Interviewer: The target is a DUF1569 domain-containing protein from Flavobacteriaceae.

Target sequence: MPRDILAKLKEDTPAAWGMMTPQHMLEHLEMSYRIAAGQIQDFEIVTPLEYIEKVRETLWNYQPMPKNYGFPLLPKDKLADLKHENLDTAKKQLLEARKAYLQFFRENPNATTKNAVFGEPSKFEWELLERKHINHHFEQFGLW

Starting minibinder: SDAKELRESIRKIAKERKLTDDQVAEAISYALDALQDKSGSLTPKEYAKAFREKFREYVEEVFP

The two are predicted to dock like this:
Amino acid sequence: MPRDILAKLKEDTPAAWGMMTPQHMLEHLEMSYRIAAGQIQDFEIVTPLEYIEKVRETLWNYQPMPKNYGFPLLPKDKLADLKHENLDTAKKQLLEARKAYLQFFRENPNATTKNAVFGEPSKFEWELLERKHINHHFEQFGLW
Amino acid sequence: SDAKELRESIRKIAKERKLTDDQVAEAISYALDALQDKSGSLTPKEYAKAFREKFREYVEEVFP
């Protein structure tokens, strides 16, 4: 995730789909990296055990994540509260979270960490997931 | 727990609608994506409820 691509993102950059702002998208990606690095693990897995293998197989299908076209939500509380002061801080924190994620698996290549949907993906399965996340959200905001 | 109740609801819907494991996995993936903007603002109970609703909506629309 090069710094050059994030530099294109402005506070008013529109999403091509969905309801995220640029900062919501960056904070969403940051959270994913911190979960992968084991920094946030105080949640329970929601996928029934018998489906986890099939759900994890979707990481291996080389298809983009689905876009949310068909069911716009109308509730007033569609977006999470922002954690960071501004967009530039969110960019910095995303880069730091990605560094922590890469370092965690460099030091612990056989470790697994918990994901609420995919169970306990391996290093490689996390790489597949984070690639899908980056591709989806960067396309969402026209960054490539 | 709220997560346990959600898992049982998914099982119940899958059985009632006679979904294949692939269809269940597809609907779970949809519910995850549909909630990615809300997850930080929801309690575990609210998240579980919203997830079940998105899972069911997908099943009803895609696998009638």
């Amino acid at each position: 995730m090069p710094r050059d691509i994030l530099a294109k993102l402005k506070e008013d950059t529109p999403a091509a789909w969905g309801m995220m702002t640029p900062q919501h998208m960056l904070e969403h990606l940051e959270m994913s990296y911190r979960i992968a690095a084991g920094q946030i693990q105080d949640f329970e897995i929601v996928t029934p055990l018998e489906y986890i293998e099939k759900v994890r197989e979707t990481l291996w299908n080389y298809q983009p994540m689905p876009k949310n076209y068909g069911f716009p939500l109308l509730p007033k509380d569609k977006l999470a509260d922002l954690k960071h002061e501004n967009l530039d801080t969110a960019k910095k924190q995303l880069l730091e979270a990605r560094k922590a994620y890469l370092q965690f698996f460099r030091e612990n290549p056989n470790a697994t960490t918990k994901n609420a949907v995919f169970g306990e993906p391996s290093k490689f399965e996390w790489e597949l997931l984070e690639r899908k996340h980056i591709n989806h959200h960067f396309e969402q905001f026209g960054l490539w | 727990s709220d997560a346990k109740e959600l898992r049982e609801s998914i099982r119940k819907i899958a059985k009632e609608r006679k979904l294949t494991d692939d269809q269940v996995a597809e609907a779970i993936s949809y519910a995850l994506d549909a909630l990615q903007d809300k997850s930080g603002s929801l309690t575990p109970k609210e998240y579980a409820k919203a997830f079940r609703e998105k899972f069911r909506e997908y099943v009803e629309e895609v696998f009638p």

Designer: Structures and outcomes alike are computational predictions, with no assay behind them.

Interviewer: The first step is A25M. Binder Ala25, in helix 2, sits against target Lys54 and Val55. Is the variant predicted to bind worse than the start?

Designer: Yes, far worse, so the start remains the baseline. No reliable binding arrangement emerges; methionine probably needs more room than this spot offers.

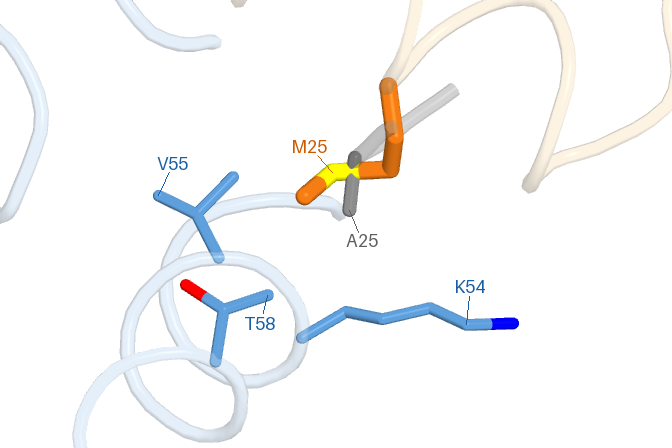
A25M with target Lys54, Val55 and Thr58, showing the old side chain in gray, the new in orange and target residues in blue. Only one of the repeated predictions is pictured each time, with dashes for its possible hydrogen bonds; a bond that most other predictions lack is treated as absent in the text.

Interviewer: Binder Leu6, in helix 1, touches target Val46. Would ordering L6Y give me a better binder?

Designer: No, a far worse one is predicted. The binder cannot be placed with confidence. A bulky, polar-tipped ring may fit this hydrophobic contact poorly.

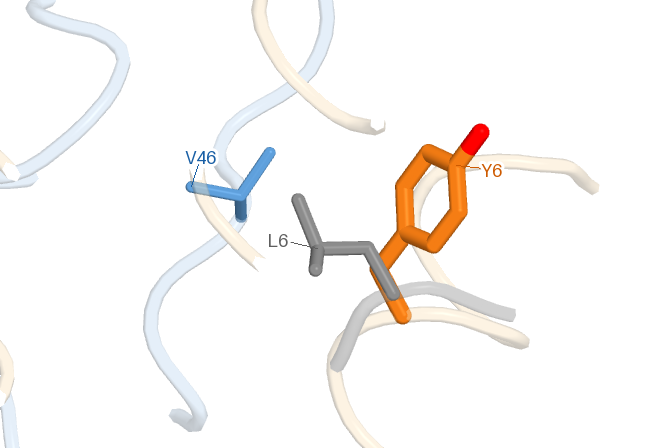
L6Y beside target Val46.

Interviewer: Binder Val24, in helix 2, rests against target Tyr51. Is V24Y a help, a hindrance or neither?

Designer: A large predicted hindrance. The complex becomes uncertain, perhaps because the ring crowds a space that compact valine fits.

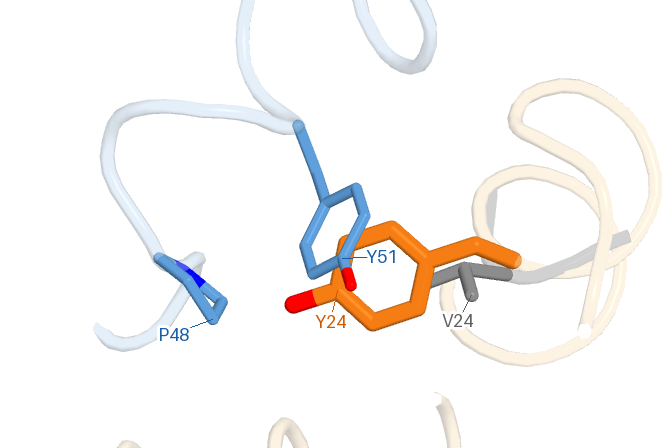
V24Y laid onto the earlier design's pose, with target Pro48 and Tyr51.

Interviewer: Lys38, in a binder loop, contacts target Lys78. Does K38Y tend to improve or spoil binding?

Designer: It is predicted to improve it, and becomes the baseline. Tyrosine lies against target Met19 and Leu74. It likely gains by covering hydrophobic surface and removing a positive charge near another, though neighboring contacts also shift.

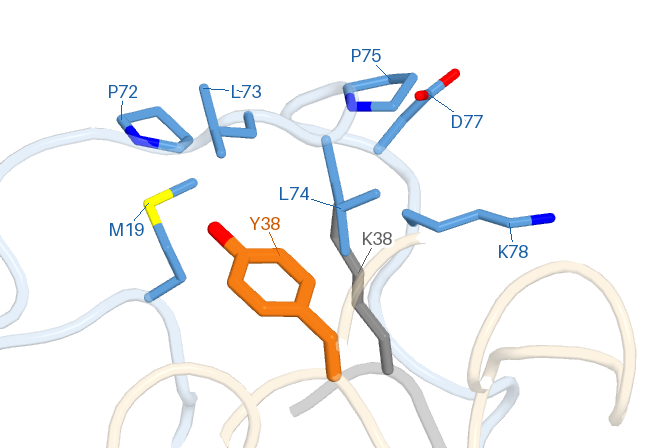
K38Y with target Met19, Leu74, Pro75 and Lys78.

Interviewer: Binder Ser29, in helix 2, only grazes target Thr58. Is binding worse after S29Y?

Designer: No, predicted binding is about the same, and serine stays. The ring reaches target Thr58, Met65, Pro66 and Phe118, while binder Ile10 loses target Tyr51. The cost of fitting it in may cancel the added contact.

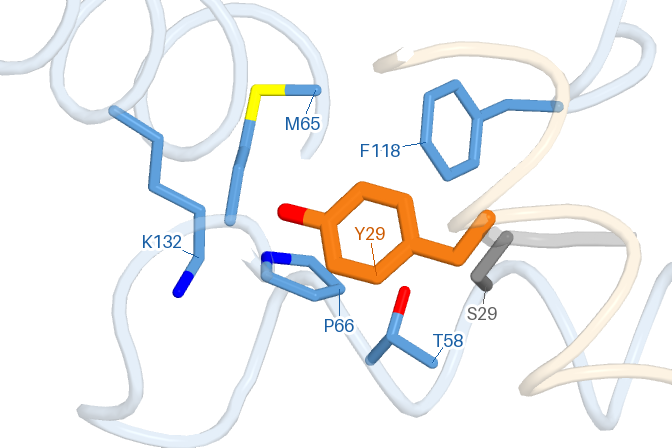
S29Y among target Thr58, Met65, Pro66 and Phe118.

Interviewer: Binder Arg7, in helix 1, hydrogen-bonds to the target's Ile45 backbone and lies along its Val46, Thr47 and Pro48. Would R7Y give me a better binder?

Designer: No, it is expected to be far worse, and no dependable pose remains. Tyrosine probably cannot reproduce arginine's flexible reach and backbone hydrogen bond.

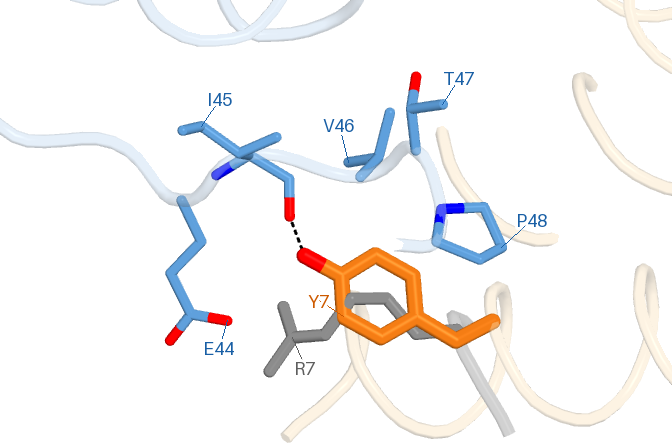
R7Y along the target stretch from Glu44 to Pro48.

Interviewer: The binder's own Lys54, in helix 3, touches target Leu73. What is your verdict on K54L?

Designer: A predicted help, so it joins the baseline. Leucine meets target Phe71, plausibly suiting this hydrophobic loop better than a charged residue. Binder Asp33 also gains a salt bridge to target Lys132, so part of the benefit may be indirect.

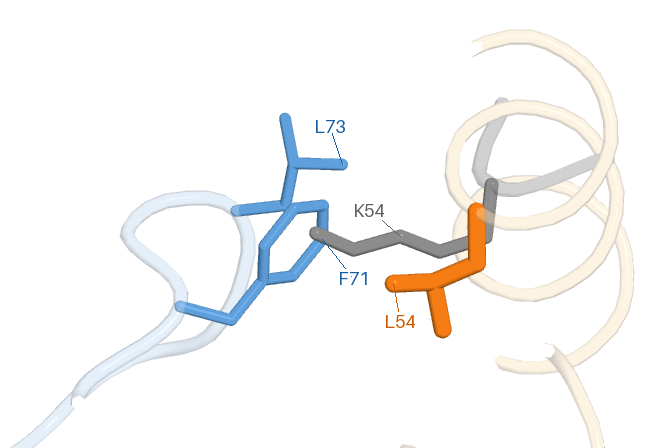
K54L with target Phe71 and Leu73.

Interviewer: Binder loop residue Ser39 touches target Met20 and pairs backbone to backbone with target Ala80. Does S39Q improve or spoil binding?

Designer: It spoils predicted binding. Glutamine loses both contacts and merely brushes target His28, and binder Asp33 loses its salt bridge. A small residue probably lets this loop sit close.

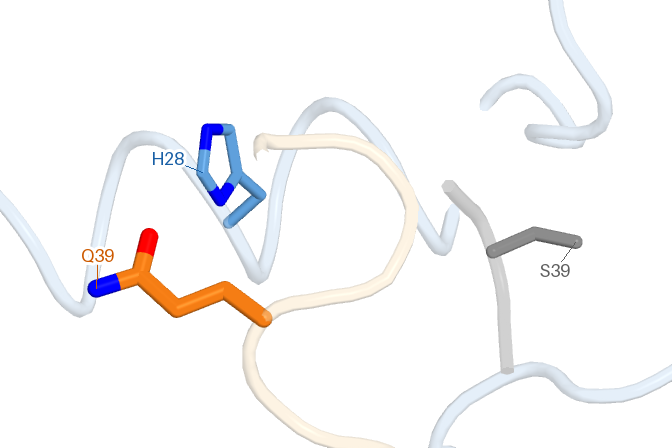
S39Q near target His28, with the old binder laid onto the new pose.

Interviewer: Binder Asp37, ending helix 2, hydrogen-bonds to target Trp17, His136 and Gln140. Is D37Y worse than the baseline?

Designer: Yes, it is computed to bind far worse. Tyrosine touches target Met20 instead, and those hydrogen bonds vanish. The site seems to need a compact acceptor such as aspartate's carboxylate.

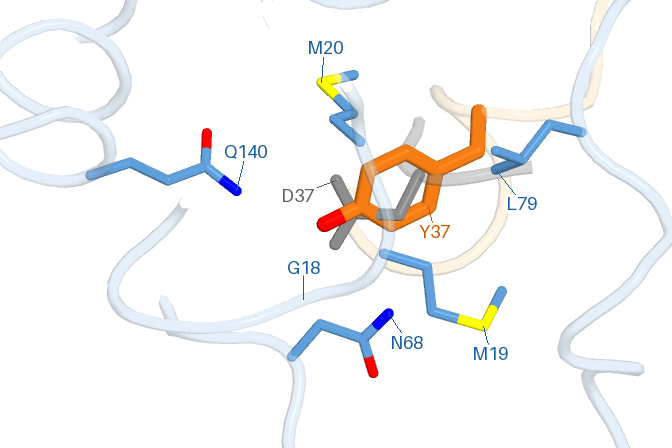
D37Y with target Met19, Met20 and Gln140, the old binder laid onto the new pose.

Interviewer: Binder Leu32, in helix 2, nestles against target Val117 and Phe118. Would ordering L32F get me a better binder?

Designer: Yes, a better one is predicted, and it becomes the baseline. Phenylalanine keeps both partners and reaches target Leu129, probably filling the hydrophobic patch more completely.

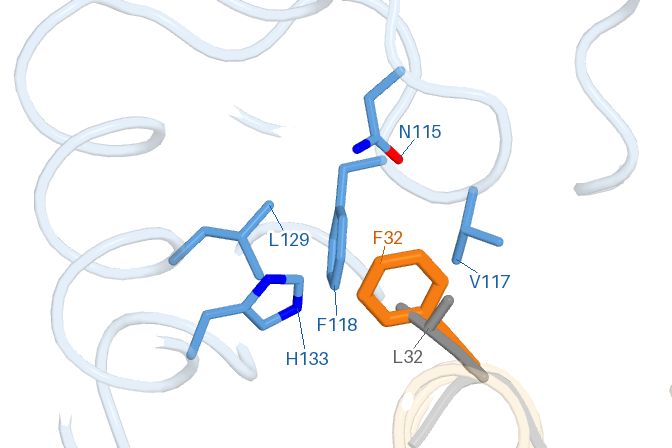
L32F with target Val117, Phe118 and Leu129.

Interviewer: Binder Gln36, in helix 2, touches target His28, Met65 and His133, with a backbone hydrogen bond to that His28. Is Q36E a help or a hindrance?

Designer: Neither, really, in the prediction, so glutamine stays. Glutamate adds hydrogen bonds to target His28 and His137, but the cost of burying a charge may offset them.

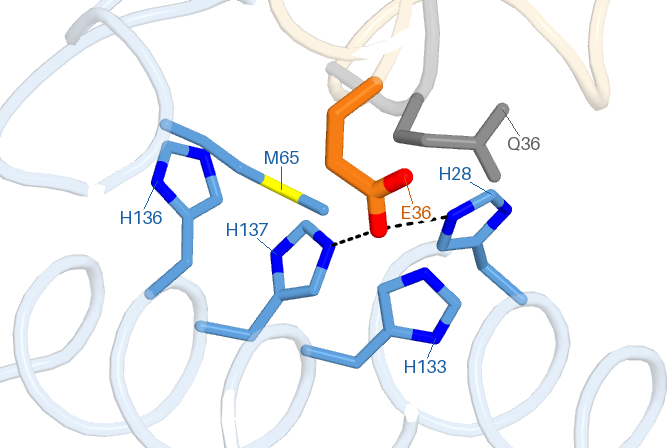
Q36E among target His28, Met65, His133 and His137.

Interviewer: Binder Ile28, in helix 2, leans on target Val55. Does I28H tend to improve or spoil binding?

Designer: It is predicted to spoil it. Histidine keeps that contact and hydrogen-bonds to target Thr47, but binder Phe51 loses target Val117. A polar ring probably suits these nonpolar surroundings less well.

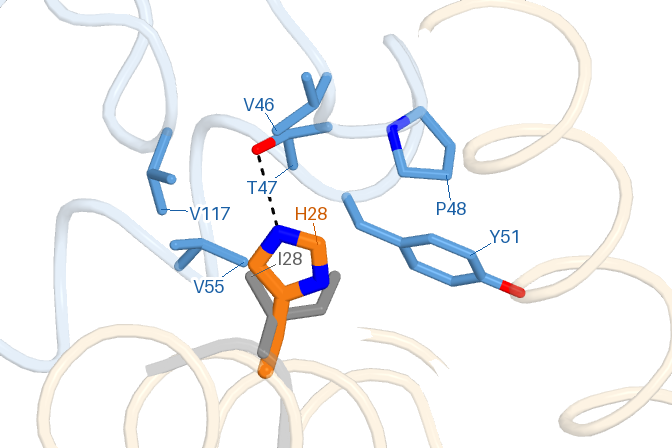
I28H with target Thr47, Val55 and Val117.

Interviewer: Back at binder Gln36, beside target His28, Met65 and His133, is binding worse after Q36M?

Designer: Yes, modelled binding is worse. Methionine keeps the backbone bond and touches target Met65, His133 and His136, but no longer rests against His28. Since glutamate is tolerated, these histidines seem to prefer a polar partner.

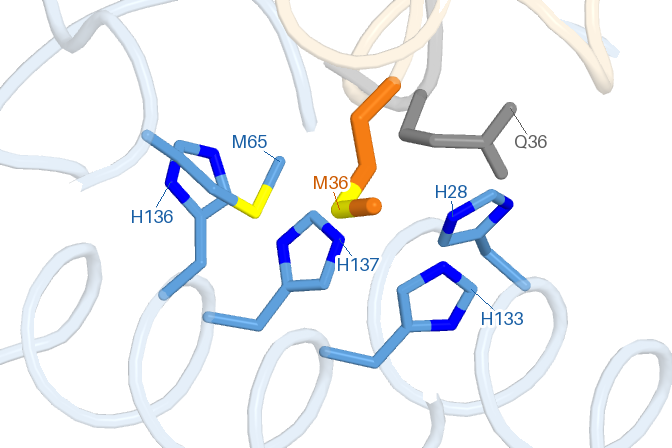
Q36M among target His28, Met65, His133 and His136.

Interviewer: Binder Glu57, in helix 3, hydrogen-bonds to target Tyr69. Would E57K give me a better binder?

Designer: No, an equivalent one is predicted, and the baseline stands. Lysine hardly reaches that tyrosine, suggesting the hydrogen bond contributes little.

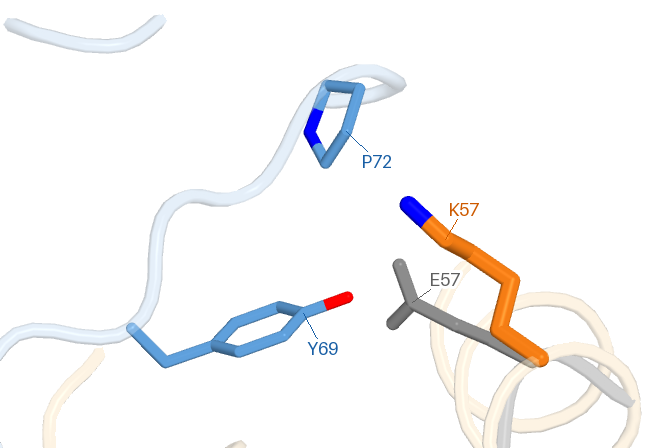
E57K with target Tyr69 and Pro72.

Interviewer: Binder loop residue Leu42 contacts target Leu74. Does L42A help, hinder or neither?

Designer: Neither, as computed, so leucine stays. Alanine nearly loses the contact. Either it matters little or shifts elsewhere compensate.

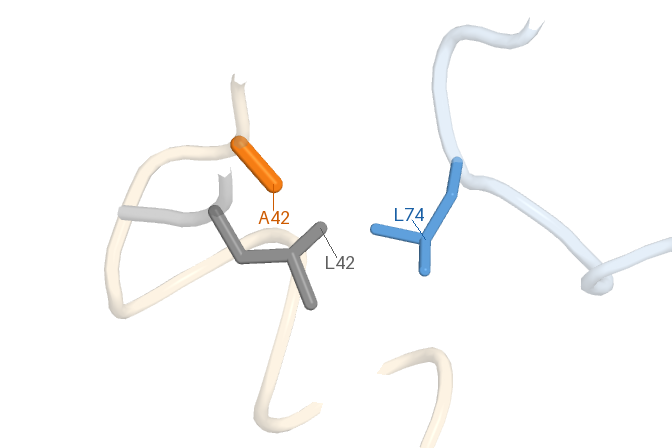
L42A beside target Leu74.

Interviewer: In the current baseline, binder Ser29 touches and hydrogen-bonds to target Thr58. Does S29Y improve or spoil binding here?

Designer: It spoils predicted binding. Tyrosine contacts target Thr58, Met65 and Phe118, but the hydrogen bond goes and binder Gln36 loses some packing. The same replacement is neutral on the earlier baseline, so its cost probably depends on the contacts it disrupts.

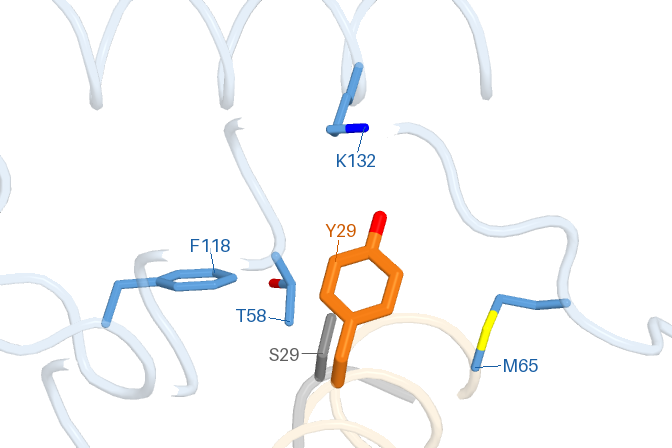
S29Y with target Thr58, Met65, Phe118 and Lys132.

Interviewer: Returning to binder Leu42, against target Leu74, is L42M worse than the baseline?

Designer: No, it is expected to bind about the same, and is not kept. Methionine preserves the contact. Together with alanine, this suggests a tolerant position.

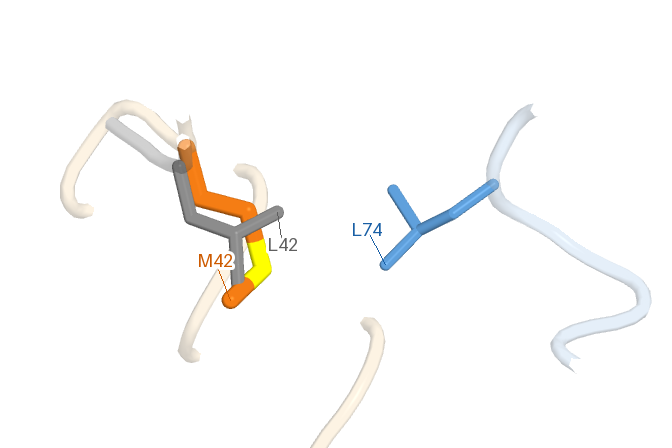
L42M beside target Leu74.

Interviewer: Which design is best overall?

Designer: K38Y/K54L/L32F, which has a confidently modelled interface and is predicted to bind far better than the start.

Its sequence: SDAKELRESIRKIAKERKLTDDQVAEAISYAFDALQDYSGSLTPKEYAKAFRELFREYVEEVFP

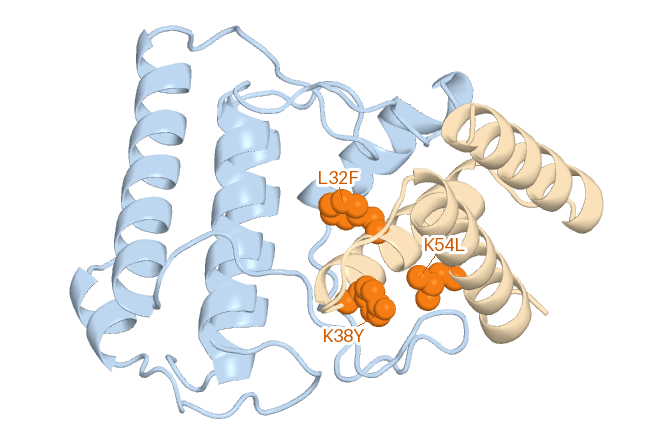
The final complex, with the target pale blue, the binder pale orange and the side chains of K38Y/K54L/L32F as orange spheres.

Interviewer: What does this target want from a binder?

Designer: The predictions favor aromatic or hydrophobic side chains where there is room for them. In the final complex, binder Phe32 covers target Val117, Phe118 and Leu129. Binder Tyr38 now lies against target Phe71 and Leu74 and hydrogen-bonds to the target's Pro75 backbone, while binder Leu54 meets target Tyr69.

They also favor keeping the binder's polar anchors: Arg7 for the target's Ile45 backbone, Asp37 for target Trp17 and His136, and glutamine or glutamate at 36 among the target's histidines. Small serines suit binder positions 29 and 39, while 42 and 57 tolerate the replacements tried.

They disfavor extra bulk at binder Leu6, Val24 and Ala25, a polar ring in place of binder Ile28, and trading the anchors' hydrogen bonds for a larger nonpolar surface.